# Mutating a helical minibinder against OsmE

A tyrosine on a short helix, just past a proline-containing loop, was the most distinctive residue of this site on the osmotically-inducible lipoprotein OsmE. The site also took in that loop and an N-terminal helix rich in leucine and alanine. All structures and outcomes here were computed, and no binding was measured.

Target sequence: MSKQALLLACALASMAGCASKLENPTDYYTYRDQPLVKQVEEGMTESQVRNIGGPPSSSARRKVNAGICNDYILNQDGHQQAYHVSFDGSGRVEEKGFMTCQQREQAEREKAQKQAEHDGY

Starting binder, 83 residues: SLSKEEQDIIAMFILYLGQRFLAQTDIAKLSPREARRQGRDHAKRELREAGIKGEKEWYNELMRQFGEVLLSVREIKRAQEAQ

Structure prediction before any mutation:
């Protein structure tokens, strides 16, 4: 039994009764060789990201947090997948993932609302 | 043989598939043989629905490691229940 297998088993055993769900890694597998997925890292500038994946399909100012969000459409094996790259107020990559900027903004809005409700206790 | 990236993806899949399988299965009550078989069948179904088929070294290694992990989870849970 490898050290990796034991670590994974411990992680899974400790998840019993945990409400959080792991994200489906299928999109990470399917699109793993796409430049934006493989090469974009936290802290990169907008220019660096443009050099990696070209111009975004659209760009929007973020509302809950400072910065901008760029939308991309990834093409792989005849399928299309939305992908976002979000920058913080300093113009550096803060997050990326398999959703549109609209979906990302909604998730940030919901998180902010939950945080306000919790802190209101 | 497998790249670091492929190994990381295997780990992500093991955690994802394991969480979903264990949510519907009391693995401590299964024999080791049934835990491997039911886990493998579950994983094959989930991967097939995601469009991933058993055609690459990566897939076979995922299945092998998943079985090993599930047996270890089984032993951990049986030990917890014995206390």
């Amino acid at each position: 039994m490898s050290k990796q297998a034991l670590l994974l088993a411990c992680a899974l055993a400790s998840m019993a009764g945990c409400a959080s769900k792991l994200e489906n890694p299928t999109d990470y597998y399917t699109y793993r060789d796409q430049p934006l997925v493989k090469q974009v890292e936290e802290g990169m500038t907008e220019s660096q990201v443009r050099n990696i994946g070209g111009p975004p399909s659209s760009s929007a100012r973020r509302k809950v947090n400072a910065g901008i969000c760029n939308d991309y459409i990834l093409n792989q094996d005849g399928h299309q997948q939305a992908y976002h790259v979000s920058f913080d107020g300093s113009g550096r990559v803060e997050e990326k993932g398999f959703m549109t900027c609209q979906q990302r903004e909604q998730a940030e809005r919901e998180k902010a609302q939950k945080q306000a409700e919790h802190d209101g206790y | 043989s497998l790249s670091k990236e492929e190994q990381d993806i295997i780990a992500m899949f093991i955690l994802y598939l394991g969480q979903r399988f264990l949510a519907q299965t009391d693995i401590a009550k299964l024999s080791p043989r049934e835990a491997r078989r039911q886990g493998r069948d579950h994983a094959k179904r989930e991967l097939r629905e995601a469009g991933i088929k058993g055609e690459k070294e990566w897939y076979n290694e995922l299945m092998r490691q998943f079985g090993e992990v599930l047996l270890s989870v089984r032993e951990i849970k049986r030990a917890q229940e014995a206390q």

Each candidate was made from, and compared with, the best design up to that point, called the working design.

## A11F and F13I

On the binder's first helix, A11 rested against target L8, and F13 against target P25 and Y29. Together, A11F and F13I appeared detrimental to predicted binding. No reliable complex emerged, so crowding at position 11 and loss of the ring at 13 both remained possible causes.

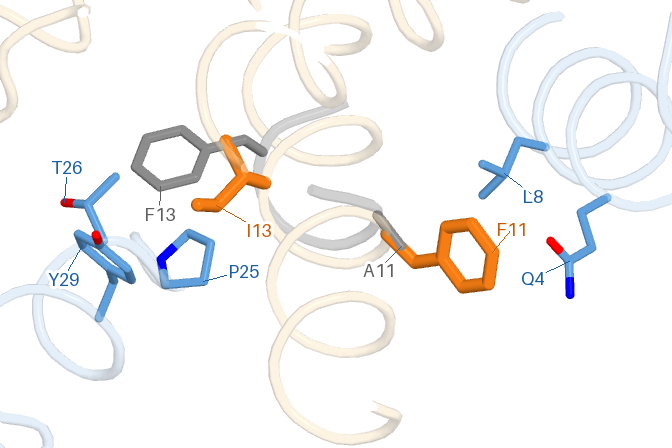
Binder mutations A11F and F13I near target L8, P25 and Y29, with old side chains gray, new ones orange and target residues blue. The close-ups each come from a single predicted structure, whose polar contacts are dashed; the text goes by what most predictions agree on, which may be fewer bonds.

## F13K and Y16L

This pair replaced two binder rings: F13, on target P25 and Y29, and Y16, which lay along the target loop from L22 to P25. In this binder, the mutations sharply reduced predicted binding. The candidate could not be placed with confidence, perhaps because lysine and leucine lack the flat faces that suit proline and loop backbone.

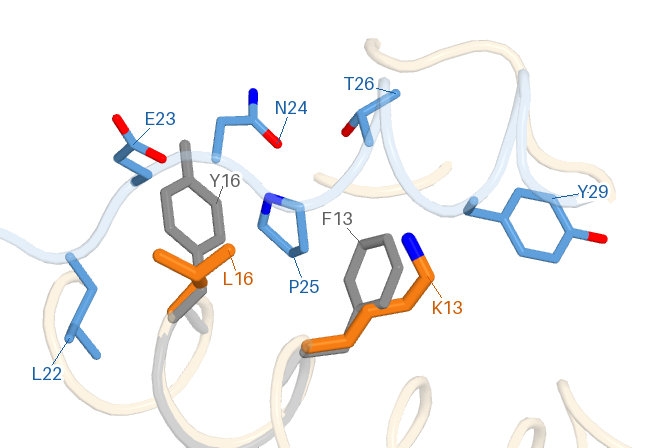
F13K and Y16L, laid onto the earlier design's pose, beside target L22 through T26 and Y29.

## F13W and W58Y

Binder F13 and W58, the latter on the third helix, both touched target Y29. The F13W and W58Y substitutions were about neutral for predicted affinity. W13 met target P25 and T26, Y58 kept the contact with Y29, and binder E6 gained a salt bridge to target R32. Exchanging one aromatic for another seemed tolerable, but the pair was not kept.

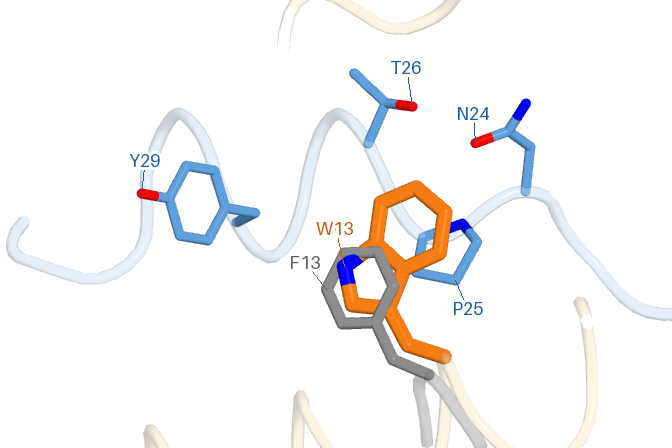
F13W beside target P25, T26 and Y29.

## F13A and E68R

Binder F13 covered target P25 and Y29, while E68 touched target M1 and A5 and hydrogen-bonded to the S2 backbone. Relative to the working design, F13A with E68R was predicted to strongly disfavor complex formation. There was no dependable structure to inspect. Alanine probably left the proline uncovered, though the charge reversal could also have contributed.

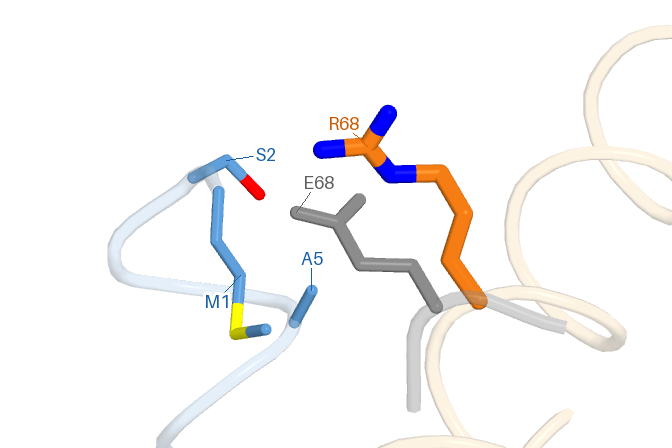
E68R near target M1, S2 and A5.

## S72Q

S72, on the binder's third helix, only grazed target M1 and A9. S72Q appeared beneficial to predicted binding. Glutamine settled against M1, suggesting that its extra length spanned a gap that serine could not. This candidate became the working design.

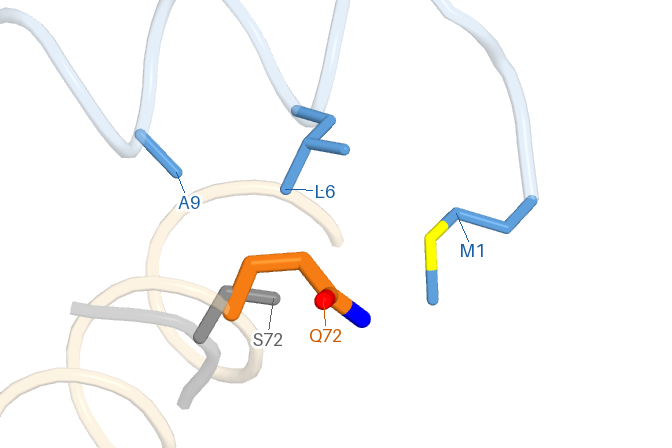
S72Q with target M1, L6 and A9.

## I9R and I14V

On the binder's first helix, I9 leaned on target Y28 and Y29, and I14 on target L8. In this binder, I9R with I14V greatly reduced modelled binding. V14 still reached L8, but R9 sat close to the positive charge of target R32, and binder Y16 lost a hydrogen bond to target N24. Trading hydrophobic packing for repulsion was the likelier cause, although neither mutation was tried alone.

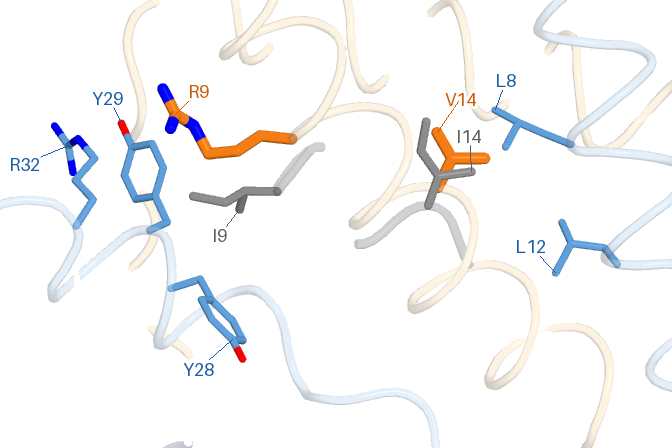
I9R and I14V with target L8, Y28, Y29 and R32.

## E6K and I9L

Binder E6 had no consistent partner in the working design, whereas I9 lay against target Y28 and Y29. The E6K and I9L substitutions reduced predicted affinity. L9 kept both tyrosines and K6 remained unengaged. Elsewhere, binder G54 gained a backbone hydrogen bond to target Y29 and binder A50 left target T26. These small shifts did not clearly explain the decline.

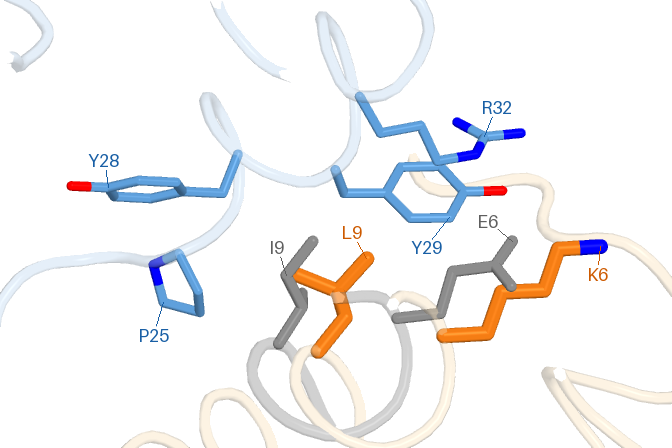
E6K and I9L with target Y28, Y29 and R32.

## L15G and L22I

Binder L15 nestled against target L8 and L12, and binder L22 also met L12. Relative to the working design, L15G with L22I seemed to disfavor the computed complex. I22 preserved its contact, but G15 hardly reached the target and binder A11 lost L8. New contacts with target K21 and A13 apparently did not compensate. Glycine plausibly both removed hydrophobic surface and loosened the helix.

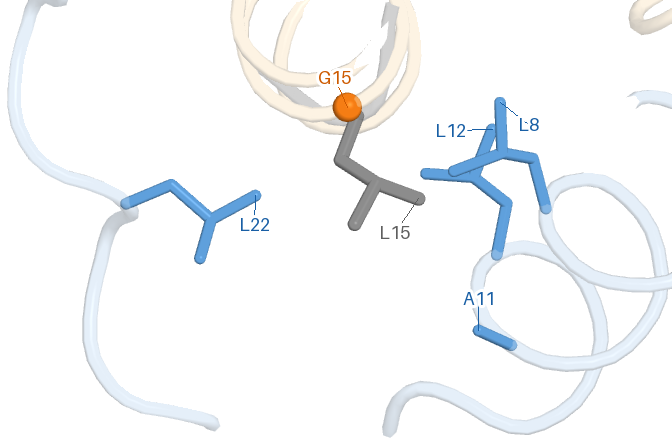
L15G facing target L8, L12 and L22.

## V69W

V69, on the binder's third helix, fitted among target A5, L8 and A9. V69W appeared detrimental to modelled binding. The binder shifted, W69 landed on target A11, and binder A11, I14 and L15 all came away from target L8, although binder E55 gained bonds to target Y29 and R32. Tryptophan was probably too bulky for such closely spaced helices.

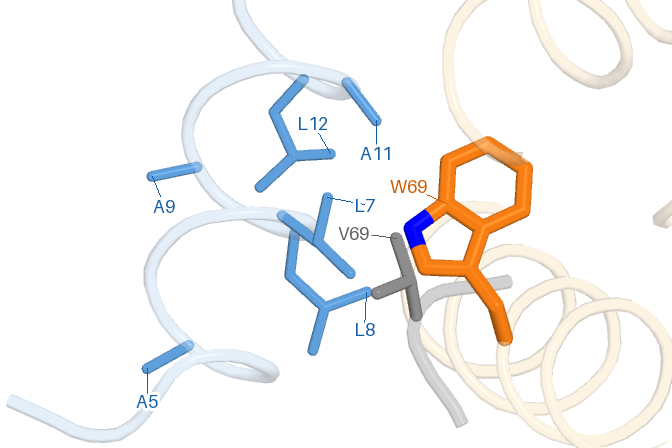
V69W among target A5, L8, A9 and A11.

## Y16Q

Binder Y16 stretched along target L22, E23, N24 and P25 and hydrogen-bonded to N24. In this binder, Y16Q alone cut predicted binding severely, leaving no trustworthy bound arrangement. Since glutamine can also form hydrogen bonds, the missing ingredient was likely the ring's broad surface and reach.

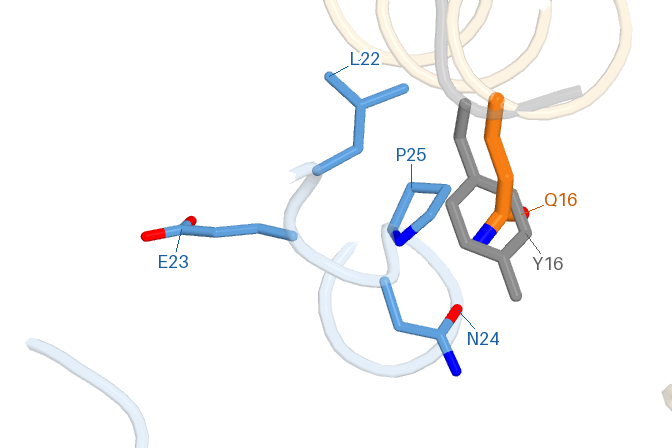
Y16Q alongside target L22, E23, N24 and P25.

## L22M and V69N

Binder L22 touched target L12, and binder V69 contacted target A5, L8 and A9. The L22M and V69N substitutions greatly reduced computed affinity. M22 moved to target S14, N69 hydrogen-bonded to the backbone of target L7, and binder E68 lost target A5. Burying a polar amide in this greasy patch may have been costly, though methionine's share could not be separated.

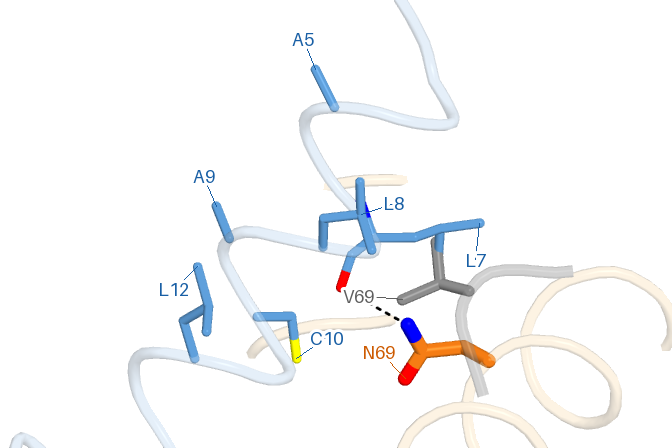
V69N near target A5, L7, L8 and A9.

## L15D

Binder L15 sat against L8 and L12 of the target's N-terminal helix. Relative to the working design, L15D was predicted to disfavor complex formation heavily. No convincing placement was found. Aspartate would have to shed water to sit among leucines, with nothing to balance its charge, which likely accounted for the loss.

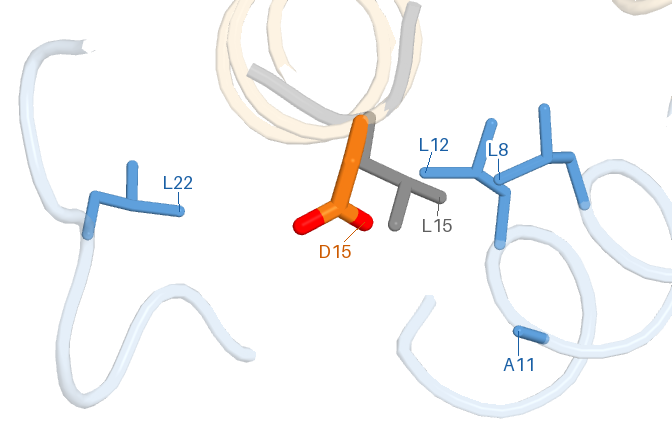
L15D opposite target L8, A11 and L12.

## A50S and W58F

A50, on the binder's second helix, touched target T26, and binder W58 rested on target Y29. A50S with W58F appeared beneficial to predicted binding. S50 hydrogen-bonded to target N24, and F58 stayed on Y29, although binder F13 let go of that tyrosine. Binder E6 also gained a salt bridge to target R32, and E55 a backbone hydrogen bond to Y29. The new hydroxyl offered a plausible but unisolated explanation. Both mutations joined S72Q in the working design.

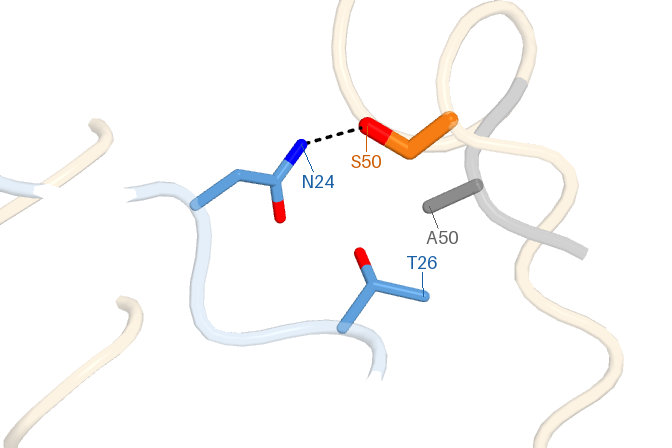
A50S next to target N24 and T26.

## V69A and K77E

Binder V69 lay among target A5, L8 and A9, while K77 merely brushed target A13 and A16. In this binder, V69A with K77E did not appreciably alter predicted binding. A69 made only faint contact and E77 had no lasting partner, but binder Q72 picked up target A9 and S50 picked up target T26. Position 69 seemed to accept a smaller nonpolar residue, perhaps with help from those contacts. The working design stayed as it was.

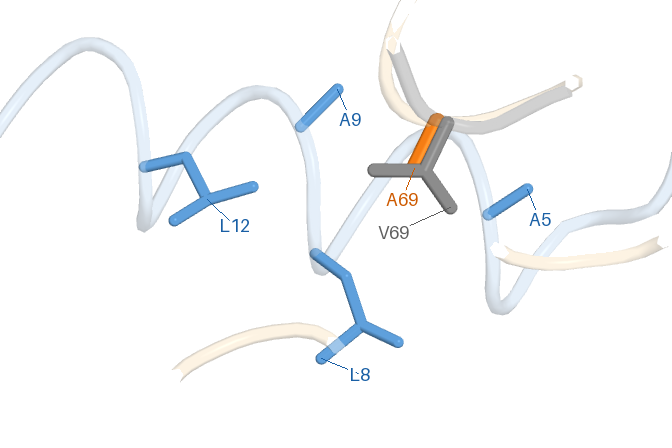
V69A with target A5, L8 and A9.

## E5I and F58W

Binder E5 lay against target K38, and F58 against target Y29. The E5I and F58W substitutions enhanced predicted affinity. Both positions kept their partners, and binder Q19 added contact with target K21. Isoleucine may have suited the hydrocarbon stem of K38, but the contacts did not settle which mutation helped. Both were carried forward, returning position 58 to tryptophan.

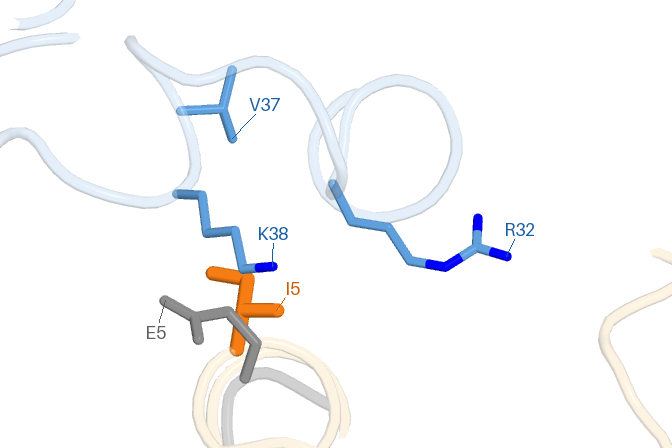
E5I near target R32, V37 and K38.

## E6Y and G54I

Binder E6 formed a salt bridge with target R32, and G54, in a binder loop, skimmed target Y29. Relative to the working design, E6Y with G54I seemed to disfavor the modelled complex. Binder I54 and F13 both gained packing against Y29, but Y6 scarcely met R32, S50 lost its hydrogen bond to target N24, and Q19 left target K21. The lost polar interactions may have outweighed the added packing.

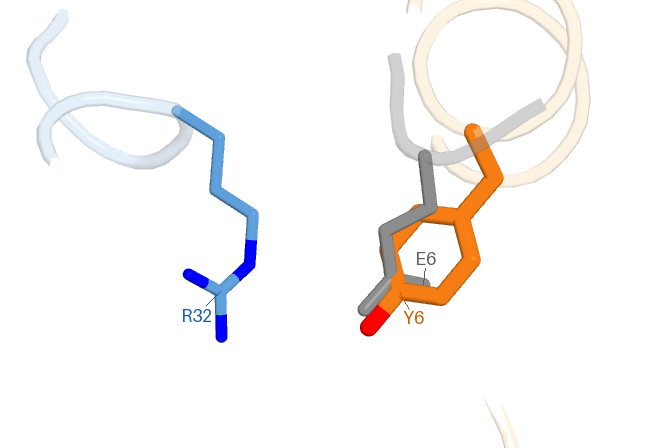
E6Y beside target R32.

## Q19A and E68L

Binder Q19 hydrogen-bonded to the backbone of target S20 and L22 and lay against K21 and L22, while binder E68 touched target A5. Q19A with E68L appeared inconsequential for predicted binding. The new alanine met the target's own A19, L68 had no regular contact, and binder V73 gained target A13. The glutamine's hydrogen bonds may have been worth little more than bonds to water. The pair was not kept.

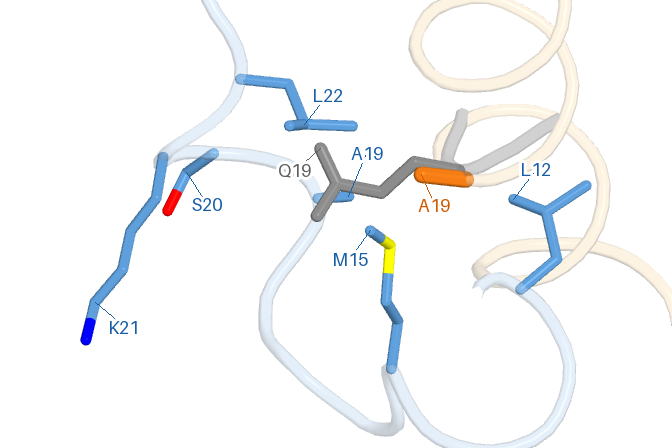
Q19A with target A19, S20, K21 and L22.

## The resulting design

The best design was the candidate made with E5I and F58W. It differed from the start by E5I, A50S and S72Q, and its predicted binding was far better.

Final sequence: SLSKIEQDIIAMFILYLGQRFLAQTDIAKLSPREARRQGRDHAKRELRESGIKGEKEWYNELMRQFGEVLLQVREIKRAQEAQ

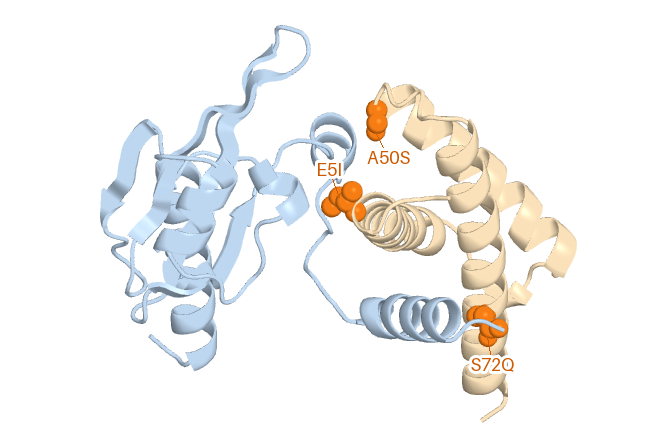
The whole final complex, with the target pale blue, the binder pale orange and side chains that differ from the start as orange spheres.

## What OsmE asked of a binder

The predictions favored a hydrophobic face against the target's N-terminal helix and aromatic rings along the loop and short helix beyond it. Single mutations made the clearest case for binder L15, on target L8 and L12, and binder Y16, along target L22 through P25. Paired mutations suggested keeping aromatics at binder positions 13 and 58 and a hydrophobic residue at 9. Position 69 fared best when small and nonpolar.

Around that core, the predictions favored binder Q72 reaching target M1. With less certainty, they favored serine at 50 for target N24, glutamate at 6 for target R32 and isoleucine at 5 for target K38. Binder positions 19, 68 and 77 each tolerated a change made as part of a pair.

The changes to avoid, by these predictions, were aspartate or glycine at binder position 15, loss of the ring at 13 or 16, a bulky or polar residue at 69, and added positive charge facing target R32.